# Designing a minibinder for a bacterial hemerythrin-like domain-containing protein

Target sequence: MSMLVERLKREHVSLVDALNKVKELGVGSKEGQHKLLSAKIGLLAHLKAEDGQLYPALNQEAKNNDSLKRTLDLFARDMEMVSKDALNFFEKYAHGGSGLEFAKDFGRLYTVLSQRITKEEKSLYPEYDKLSR

Starting binder: MSFFPFLFRILREQLLRKRERNKGNPKKQREIERAFRRADRIERRFKKDGFSSISDSDLYLIASIIDV

Predicted starting complex, target first:
Amino acid sequence: MSMLVERLKREHVSLVDALNKVKELGVGSKEGQHKLLSAKIGLLAHLKAEDGQLYPALNQEAKNNDSLKRTLDLFARDMEMVSKDALNFFEKYAHGGSGLEFAKDFGRLYTVLSQRITKEEKSLYPEYDKLSR
Amino acid sequence: MSFFPFLFRILREQLLRKRERNKGNPKKQREIERAFRRADRIERRFKKDGFSSISDSDLYLIASIIDV
């Protein structure tokens, strides 16, 4: 496993842990709102690492690999939707929120991000590790 | 390129909605306009210089820019 993939997987664990803490604290408190902001910053840094390091290498390889190209195209389409969901959630609850509406919105985001994380670790990151052979 | 092209578009959409929701509040309108200018400066640097131009402090600013 490459150093980049190892880092990206650790960042996934950190993101999930931060989201679980946001759920525990809620966003009605300043502590919860600060944790939500920290999770947002961590997600942005993670996405910067993927865009700056992971995807350039995979896109170069995909020029000669149609299966990889199709995989990358699917992840790219999904990224816009996931990005909107995440950034809209962070905006909606930056200054508070509670109750059933928060629980439903949080649950939806958590599911969407967890599914994306699973797909990245099972279907995308192994393609990067092949490049380091 | 997967996320960052979408980031700046999404931020602009959020700021536009926030500007509409805050019609009649001149103080908030000024804060939102400053947020637009800050986002535009960061995006221009990104388009010119790529990911190396996005510092950790830029990520913090991006993360807080819609909280105006």

All structures and binding outcomes here are computed predictions, with no experimental measurements behind them.

## 1. Phe4→Lys

Q: Is the starting binder, our first baseline, improved by Phe4→Lys?

A: It appears not; predicted binding worsens sharply. In the binder's first helix, Phe4 rests against target Lys48 and hydrogen-bonds through its backbone to Asp51. Lysine replaces these contacts with a salt bridge to Asp51, but the binder shifts, and its Phe3, Ile10 and Phe51 each lose some packing. The charge pair seems a poor trade for a ring that helps seat the helix.

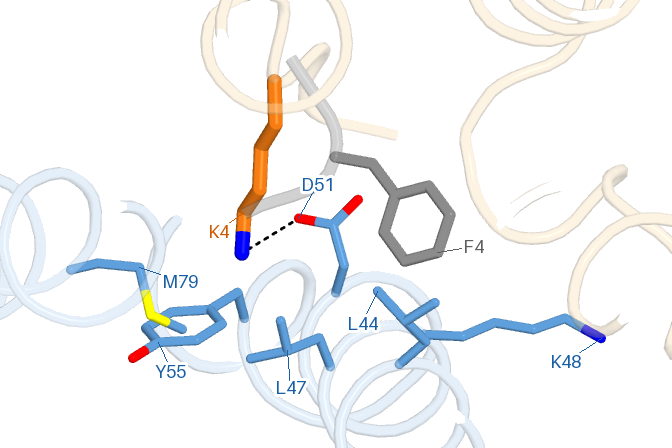
Phe4→Lys, with the old side chain in gray, the new one in orange and target residues, including Lys48 and Asp51, in blue. In every panel, a dashed line is a polar contact in that particular model; some don't hold up in repeat predictions, and the text doesn't count them.

## 2. Gln14→Asp and Leu59→Asp

Q: Claim: the Gln14→Asp, Leu59→Asp mutant and the baseline bind about equally. True or false?

A: False; the mutant is predicted to bind far worse, and cannot be placed reliably on the target. Gln14, in the first helix, had hydrogen-bonded to target Leu87 and Asn88 and leaned on Glu91. Leu59, in the third, had covered target Leu44, Ala45 and Lys48. Negative charge plausibly suits neither Glu91 nor that greasy patch, but either substitution could be responsible.

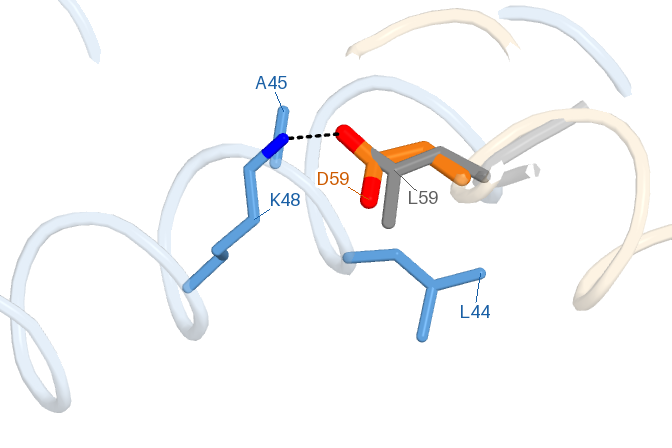
Leu59→Asp beside target Leu44, Ala45 and Lys48.

## 3. Phe6→His

Q: How does Phe6→His alter the way the binder recognises the target?

A: Predicted recognition improves, and this mutant becomes the baseline. Both rings lie against target Met79 and Glu80 from the first helix, though the more polar histidine may better suit an acidic neighbour. Elsewhere, binder Phe4 gains packing on target Asp51 and binder Asp67 pairs with target Lys40, while binder Ile62 leaves target Leu44.

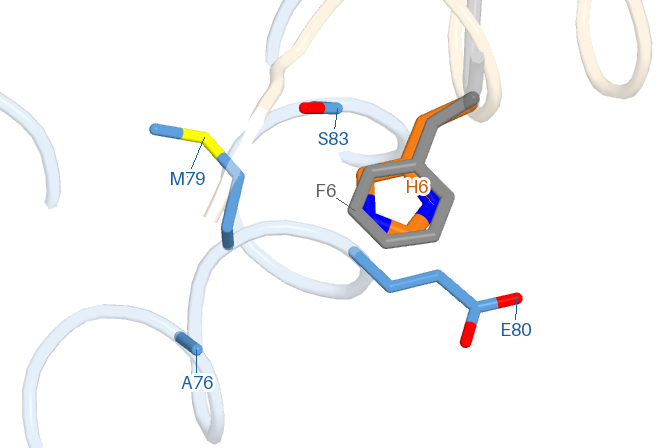
Phe6→His beside target Met79 and Glu80.

## 4. Phe4→Met and Ile10→Val

Q: Does combining Phe4→Met with Ile10→Val hurt binding?

A: Yes, it is predicted to hurt, so neither is kept. Met4 retains target Lys48 and the backbone bond to Asp51, but no longer packs against Asp51. Further along the first helix, the shorter Val10 reaches target Leu87 but not Ser83 or Lys84. Both substitutions thin the interface, and their effects cannot be separated.

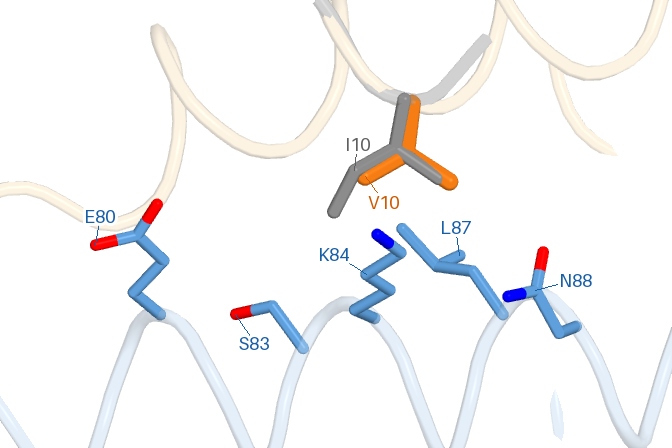
Ile10→Val facing target Ser83, Lys84 and Leu87.

## 5. Phe3→Met

Q: Does Phe3→Met impair binding to the target?

A: Yes, modelled binding is impaired, and phenylalanine stays. From the first helix, Phe3 spans target Leu44, Leu47, Met79, Ser83 and Leu87. Methionine loses Leu44 and Leu87, suggesting that a slender chain cannot fill this hydrophobic pocket as a broad ring does. The binder's salt bridge to target Lys40 also disappears.

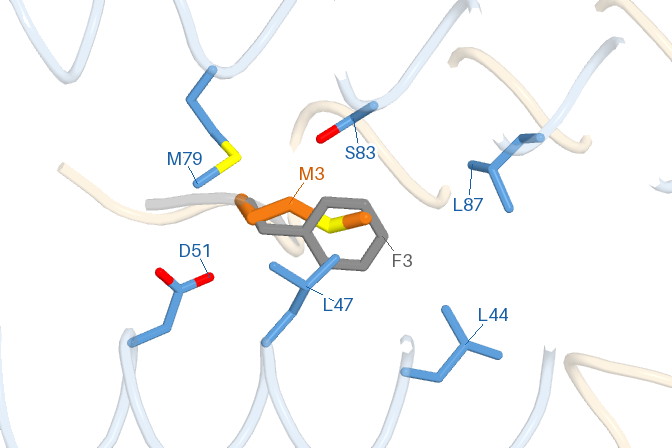
Phe3→Met among target Leu44, Leu47, Met79, Ser83 and Leu87.

## 6. Ile10→Met and Asp67→Leu

Q: Is this binder improved by Ile10→Met together with Asp67→Leu?

A: It appears not; predicted binding is much worse, and both are dropped. Like valine, Met10 holds target Leu87 but loses Ser83 and Lys84. In the third helix, Leu67 touches target Leu37 but gives up aspartate's salt bridge to Lys40 and the backbone bond to His95. Poorer fit, lost polar bonds or both could explain the decline.

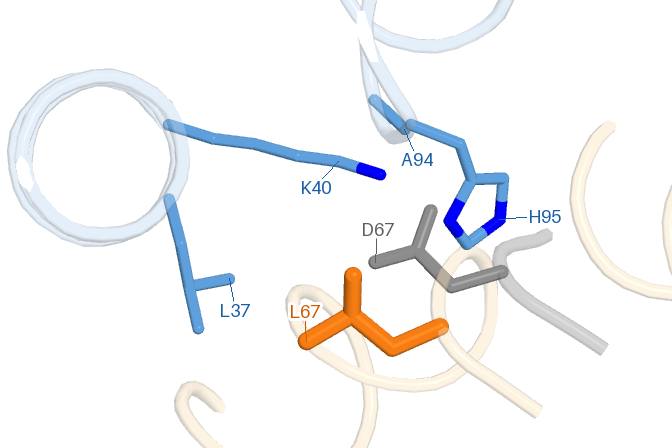
Asp67→Leu near target Leu37, Lys40 and His95.

## 7. Leu59→Ala

Q: Claim: the Leu59→Ala mutant and the baseline bind about equally. True or false?

A: False; computed binding is far weaker, with no dependable bound arrangement. Alanine's methyl group presumably cannot cover target Leu44, Ala45 and Lys48 as leucine does. Together with the earlier aspartate mutant, this suggests that Leu59 is a hydrophobic anchor, and it stays.

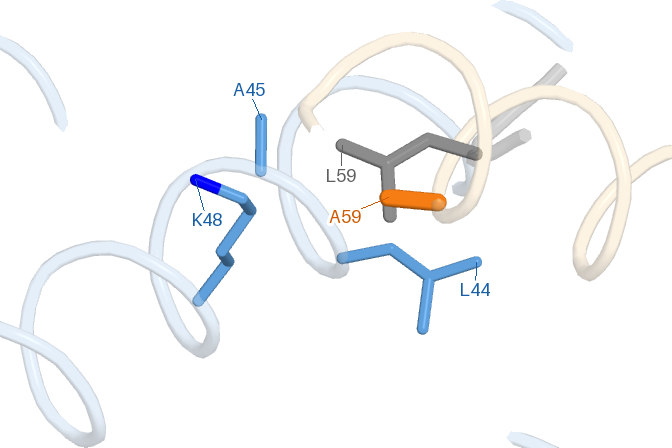
Leu59→Ala opposite target Leu44, Ala45 and Lys48.

## 8. Met1→Ser

Q: How does Met1→Ser alter recognition of the target?

A: Predicted recognition is essentially unchanged, so the baseline stands. At the binder's tip, methionine only grazes target Asp51, Tyr55 and Ala76. Serine brushes the same residues and Asn59, so little seems to depend on this side chain.

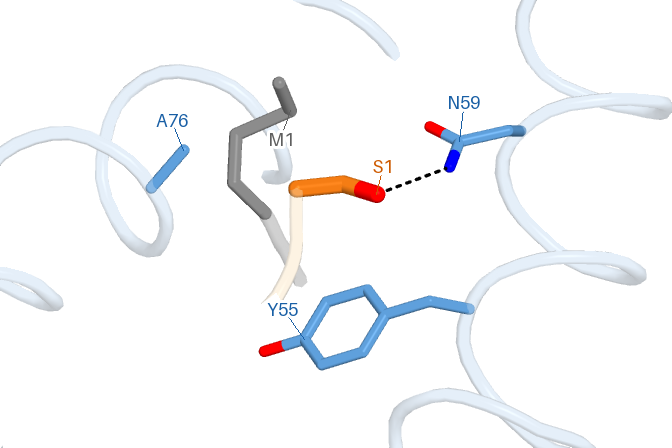
Met1→Ser near target Tyr55, Asn59 and Ala76.

## 9. Gln14→Ile

Q: Does Gln14→Ile hurt binding?

A: No, it is predicted to help greatly, and the mutant becomes the baseline. Glutamine's hydrogen bonds to target Asn88 and the Leu87 backbone give way to isoleucine packing on Leu87, while contact with Glu91 remains. Burying hydrophobic surface is probably worth more here than bonds that water can also supply. Salt bridges also form from binder Glu13 to target Lys84 and from binder Asp56 to target Lys48.

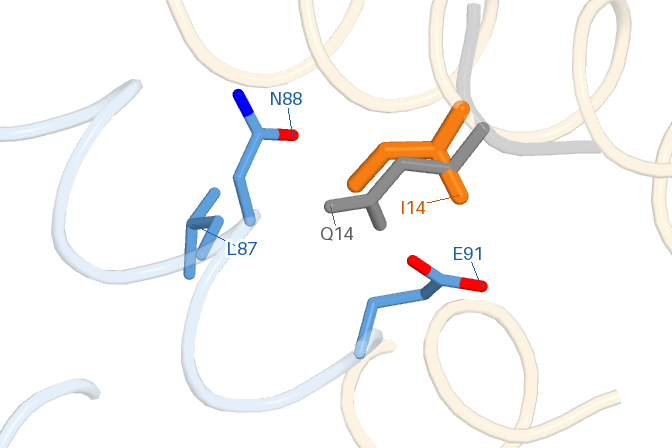
Gln14→Ile beside target Leu87, Asn88 and Glu91.

## 10. Ser2→Met

Q: Does Ser2→Met impair binding?

A: No; predicted binding is left intact but no better, and serine stays. In the binder's opening loop, both residues touch target Tyr55 and bond through the backbone to Asp51. Methionine also reaches Phe75, Ala76 and Met79, so extra contacts do not guarantee a gain.

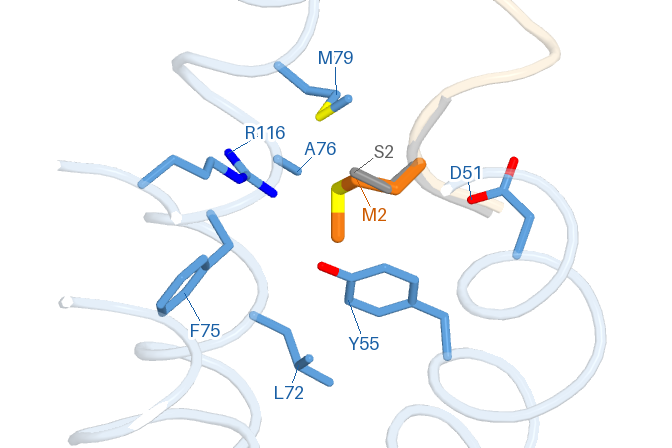
Ser2→Met near target Tyr55, Phe75, Ala76 and Met79.

## 11. Arg17→Gln

Q: Is this binder improved by Arg17→Gln?

A: It appears not; predicted binding hardly changes, and arginine stays. Arg17, in the first helix, hydrogen-bonds to target Asn88, whereas the shorter glutamine finds no lasting partner. That bond seems dispensable.

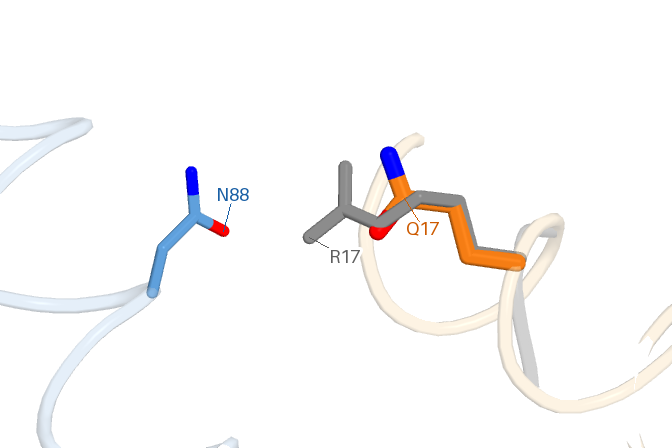
Arg17→Gln near target Asn88.

## 12. Met1→Ser and Phe51→Val

Q: Claim: the Met1→Ser, Phe51→Val mutant and the baseline bind about equally. True or false?

A: False; the mutant is predicted to bind better, and both substitutions enter the baseline. Ser1 gives up methionine's packing on target Asp51. In a binder loop, Val51 keeps target Lys48 and Asp51 but loses Gly52. Binder Ser2 and Asp56 also lose contacts, so the contacts do not explain the gain. Met1→Ser alone was neutral on an earlier baseline, which points tentatively to valine or the combination.

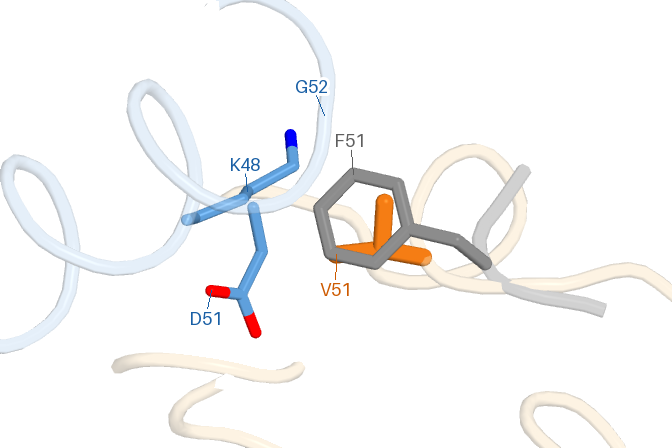
Phe51→Val beside target Lys48, Asp51 and Gly52.

## 13. Tyr60→Ala

Q: How does Tyr60→Ala alter recognition of the target?

A: Modelled recognition stays about the same, and tyrosine is retained. Tyr60 leans on target Ile41 from the third helix, and alanine makes no steady contact. Unlike neighbouring Leu59, this large side chain appears to contribute little.

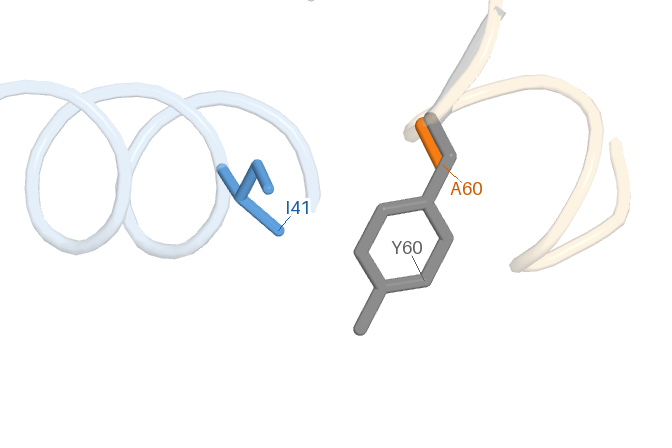
Tyr60→Ala opposite target Ile41.

## 14. Ala63→Ser

Q: Does Ala63→Ser hurt binding?

A: No, predicted binding is essentially unchanged, and alanine stays. Both residues pack against target Lys40 from the third helix and bond to it through the backbone. Serine adds a side-chain hydrogen bond to Lys40, perhaps offset by binder Ile66 slipping off target Lys40 and Phe90.

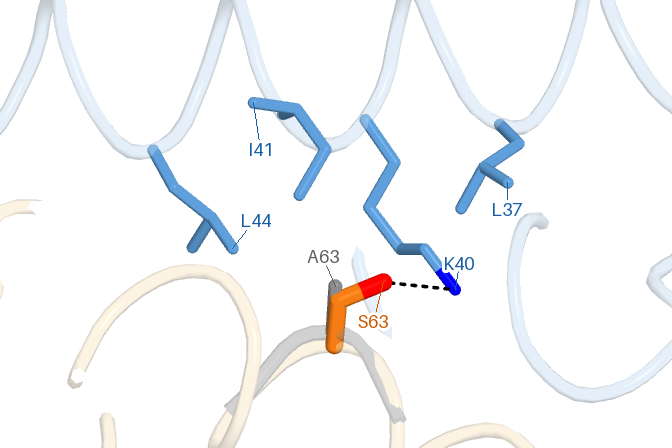
Ala63→Ser beside target Lys40, Ile41 and Leu44.

## 15. Asp67→Gln

Q: Does Asp67→Gln impair binding?

A: No; computed binding holds about level, so the baseline is unchanged. Glutamine replaces the salt bridge to target Lys40 with a hydrogen bond and packing, keeps Ala94, and adds a backbone bond to His95. A neutral polar partner for Lys40 seems sufficient.

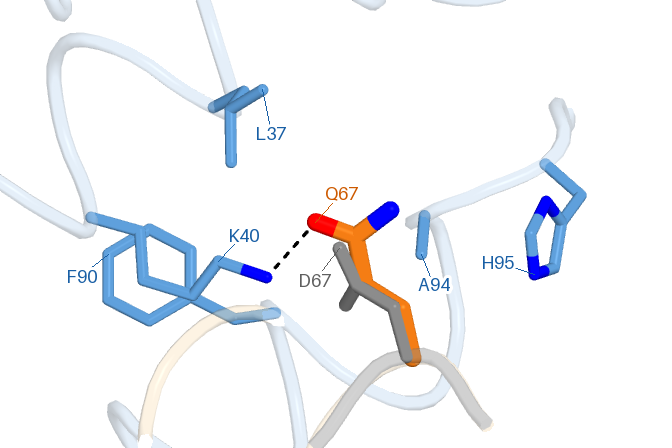
Asp67→Gln near target Lys40, Ala94 and His95.

## 16. Tyr60→Phe and Ile66→Leu

Q: Is this binder improved by Tyr60→Phe with Ile66→Leu?

A: It appears not; predicted binding is about the same, and neither is adopted. Phe60 meets target Ile41 as tyrosine did. In the same helix, Leu66 keeps target Lys40 and exchanges Phe90 and Glu91 for Leu87. Both preserve hydrophobic character, which may be why the pair is tolerated.

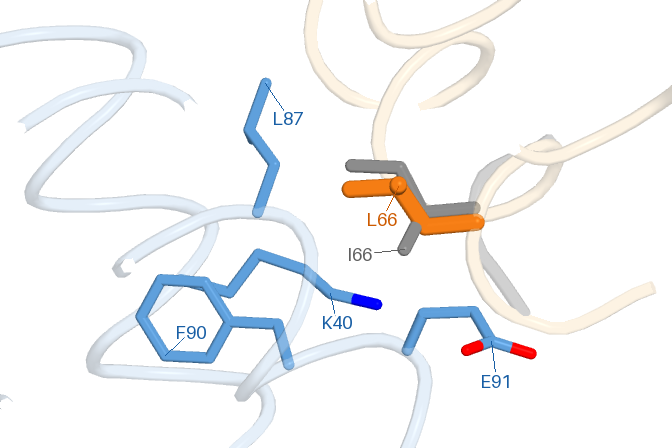
Ile66→Leu among target Lys40, Leu87, Phe90 and Glu91.

## What this target wants

The best design is mutant 12, which carries Met1→Ser, Phe6→His, Gln14→Ile and Phe51→Val. It is predicted to bind far better than the starting binder, with a confidently modelled interface.

Final sequence: SSFFPHLFRILREILLRKRERNKGNPKKQREIERAFRRADRIERRFKKDGVSSISDSDLYLIASIIDV

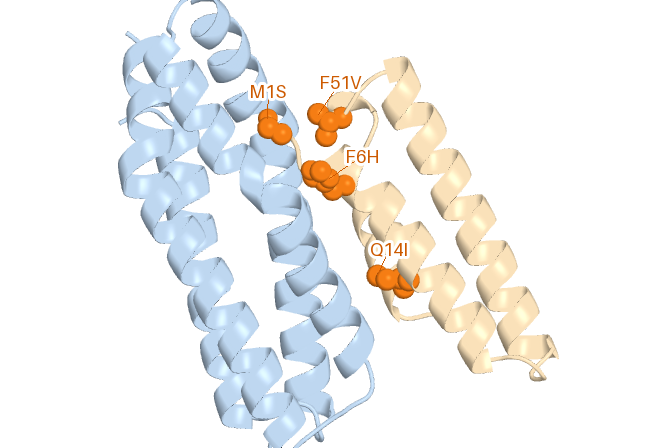
The final complex, with the target in pale blue, the binder in pale orange and side chains that differ from the start as orange spheres.

The predictions favor a hydrophobic core of binder residues: Phe3 in the pocket between target Leu44 and Leu87, Phe4 against target Lys48 and Asp51, Ile14 on target Leu87, and Leu59 over target Leu44 and Ala45. Ile10 also looks worth keeping, although it was only changed alongside other substitutions. Histidine is favored at binder position 6, and valine, less certainly, at 51.

Around this core, binder Arg9 and Glu13 pair with target Glu80 and Lys84, and binder Lys18 and Arg21 with target Glu91, though none of these positions was varied. Aspartate or glutamine at binder position 67 suits target Lys40, and binder positions 2, 17, 60 and 63 tolerate the substitutions tried.

The predictions argue against shrinking Leu59, replacing the Phe3 ring with a flexible chain, or putting charge into the core, even where it offers a salt bridge.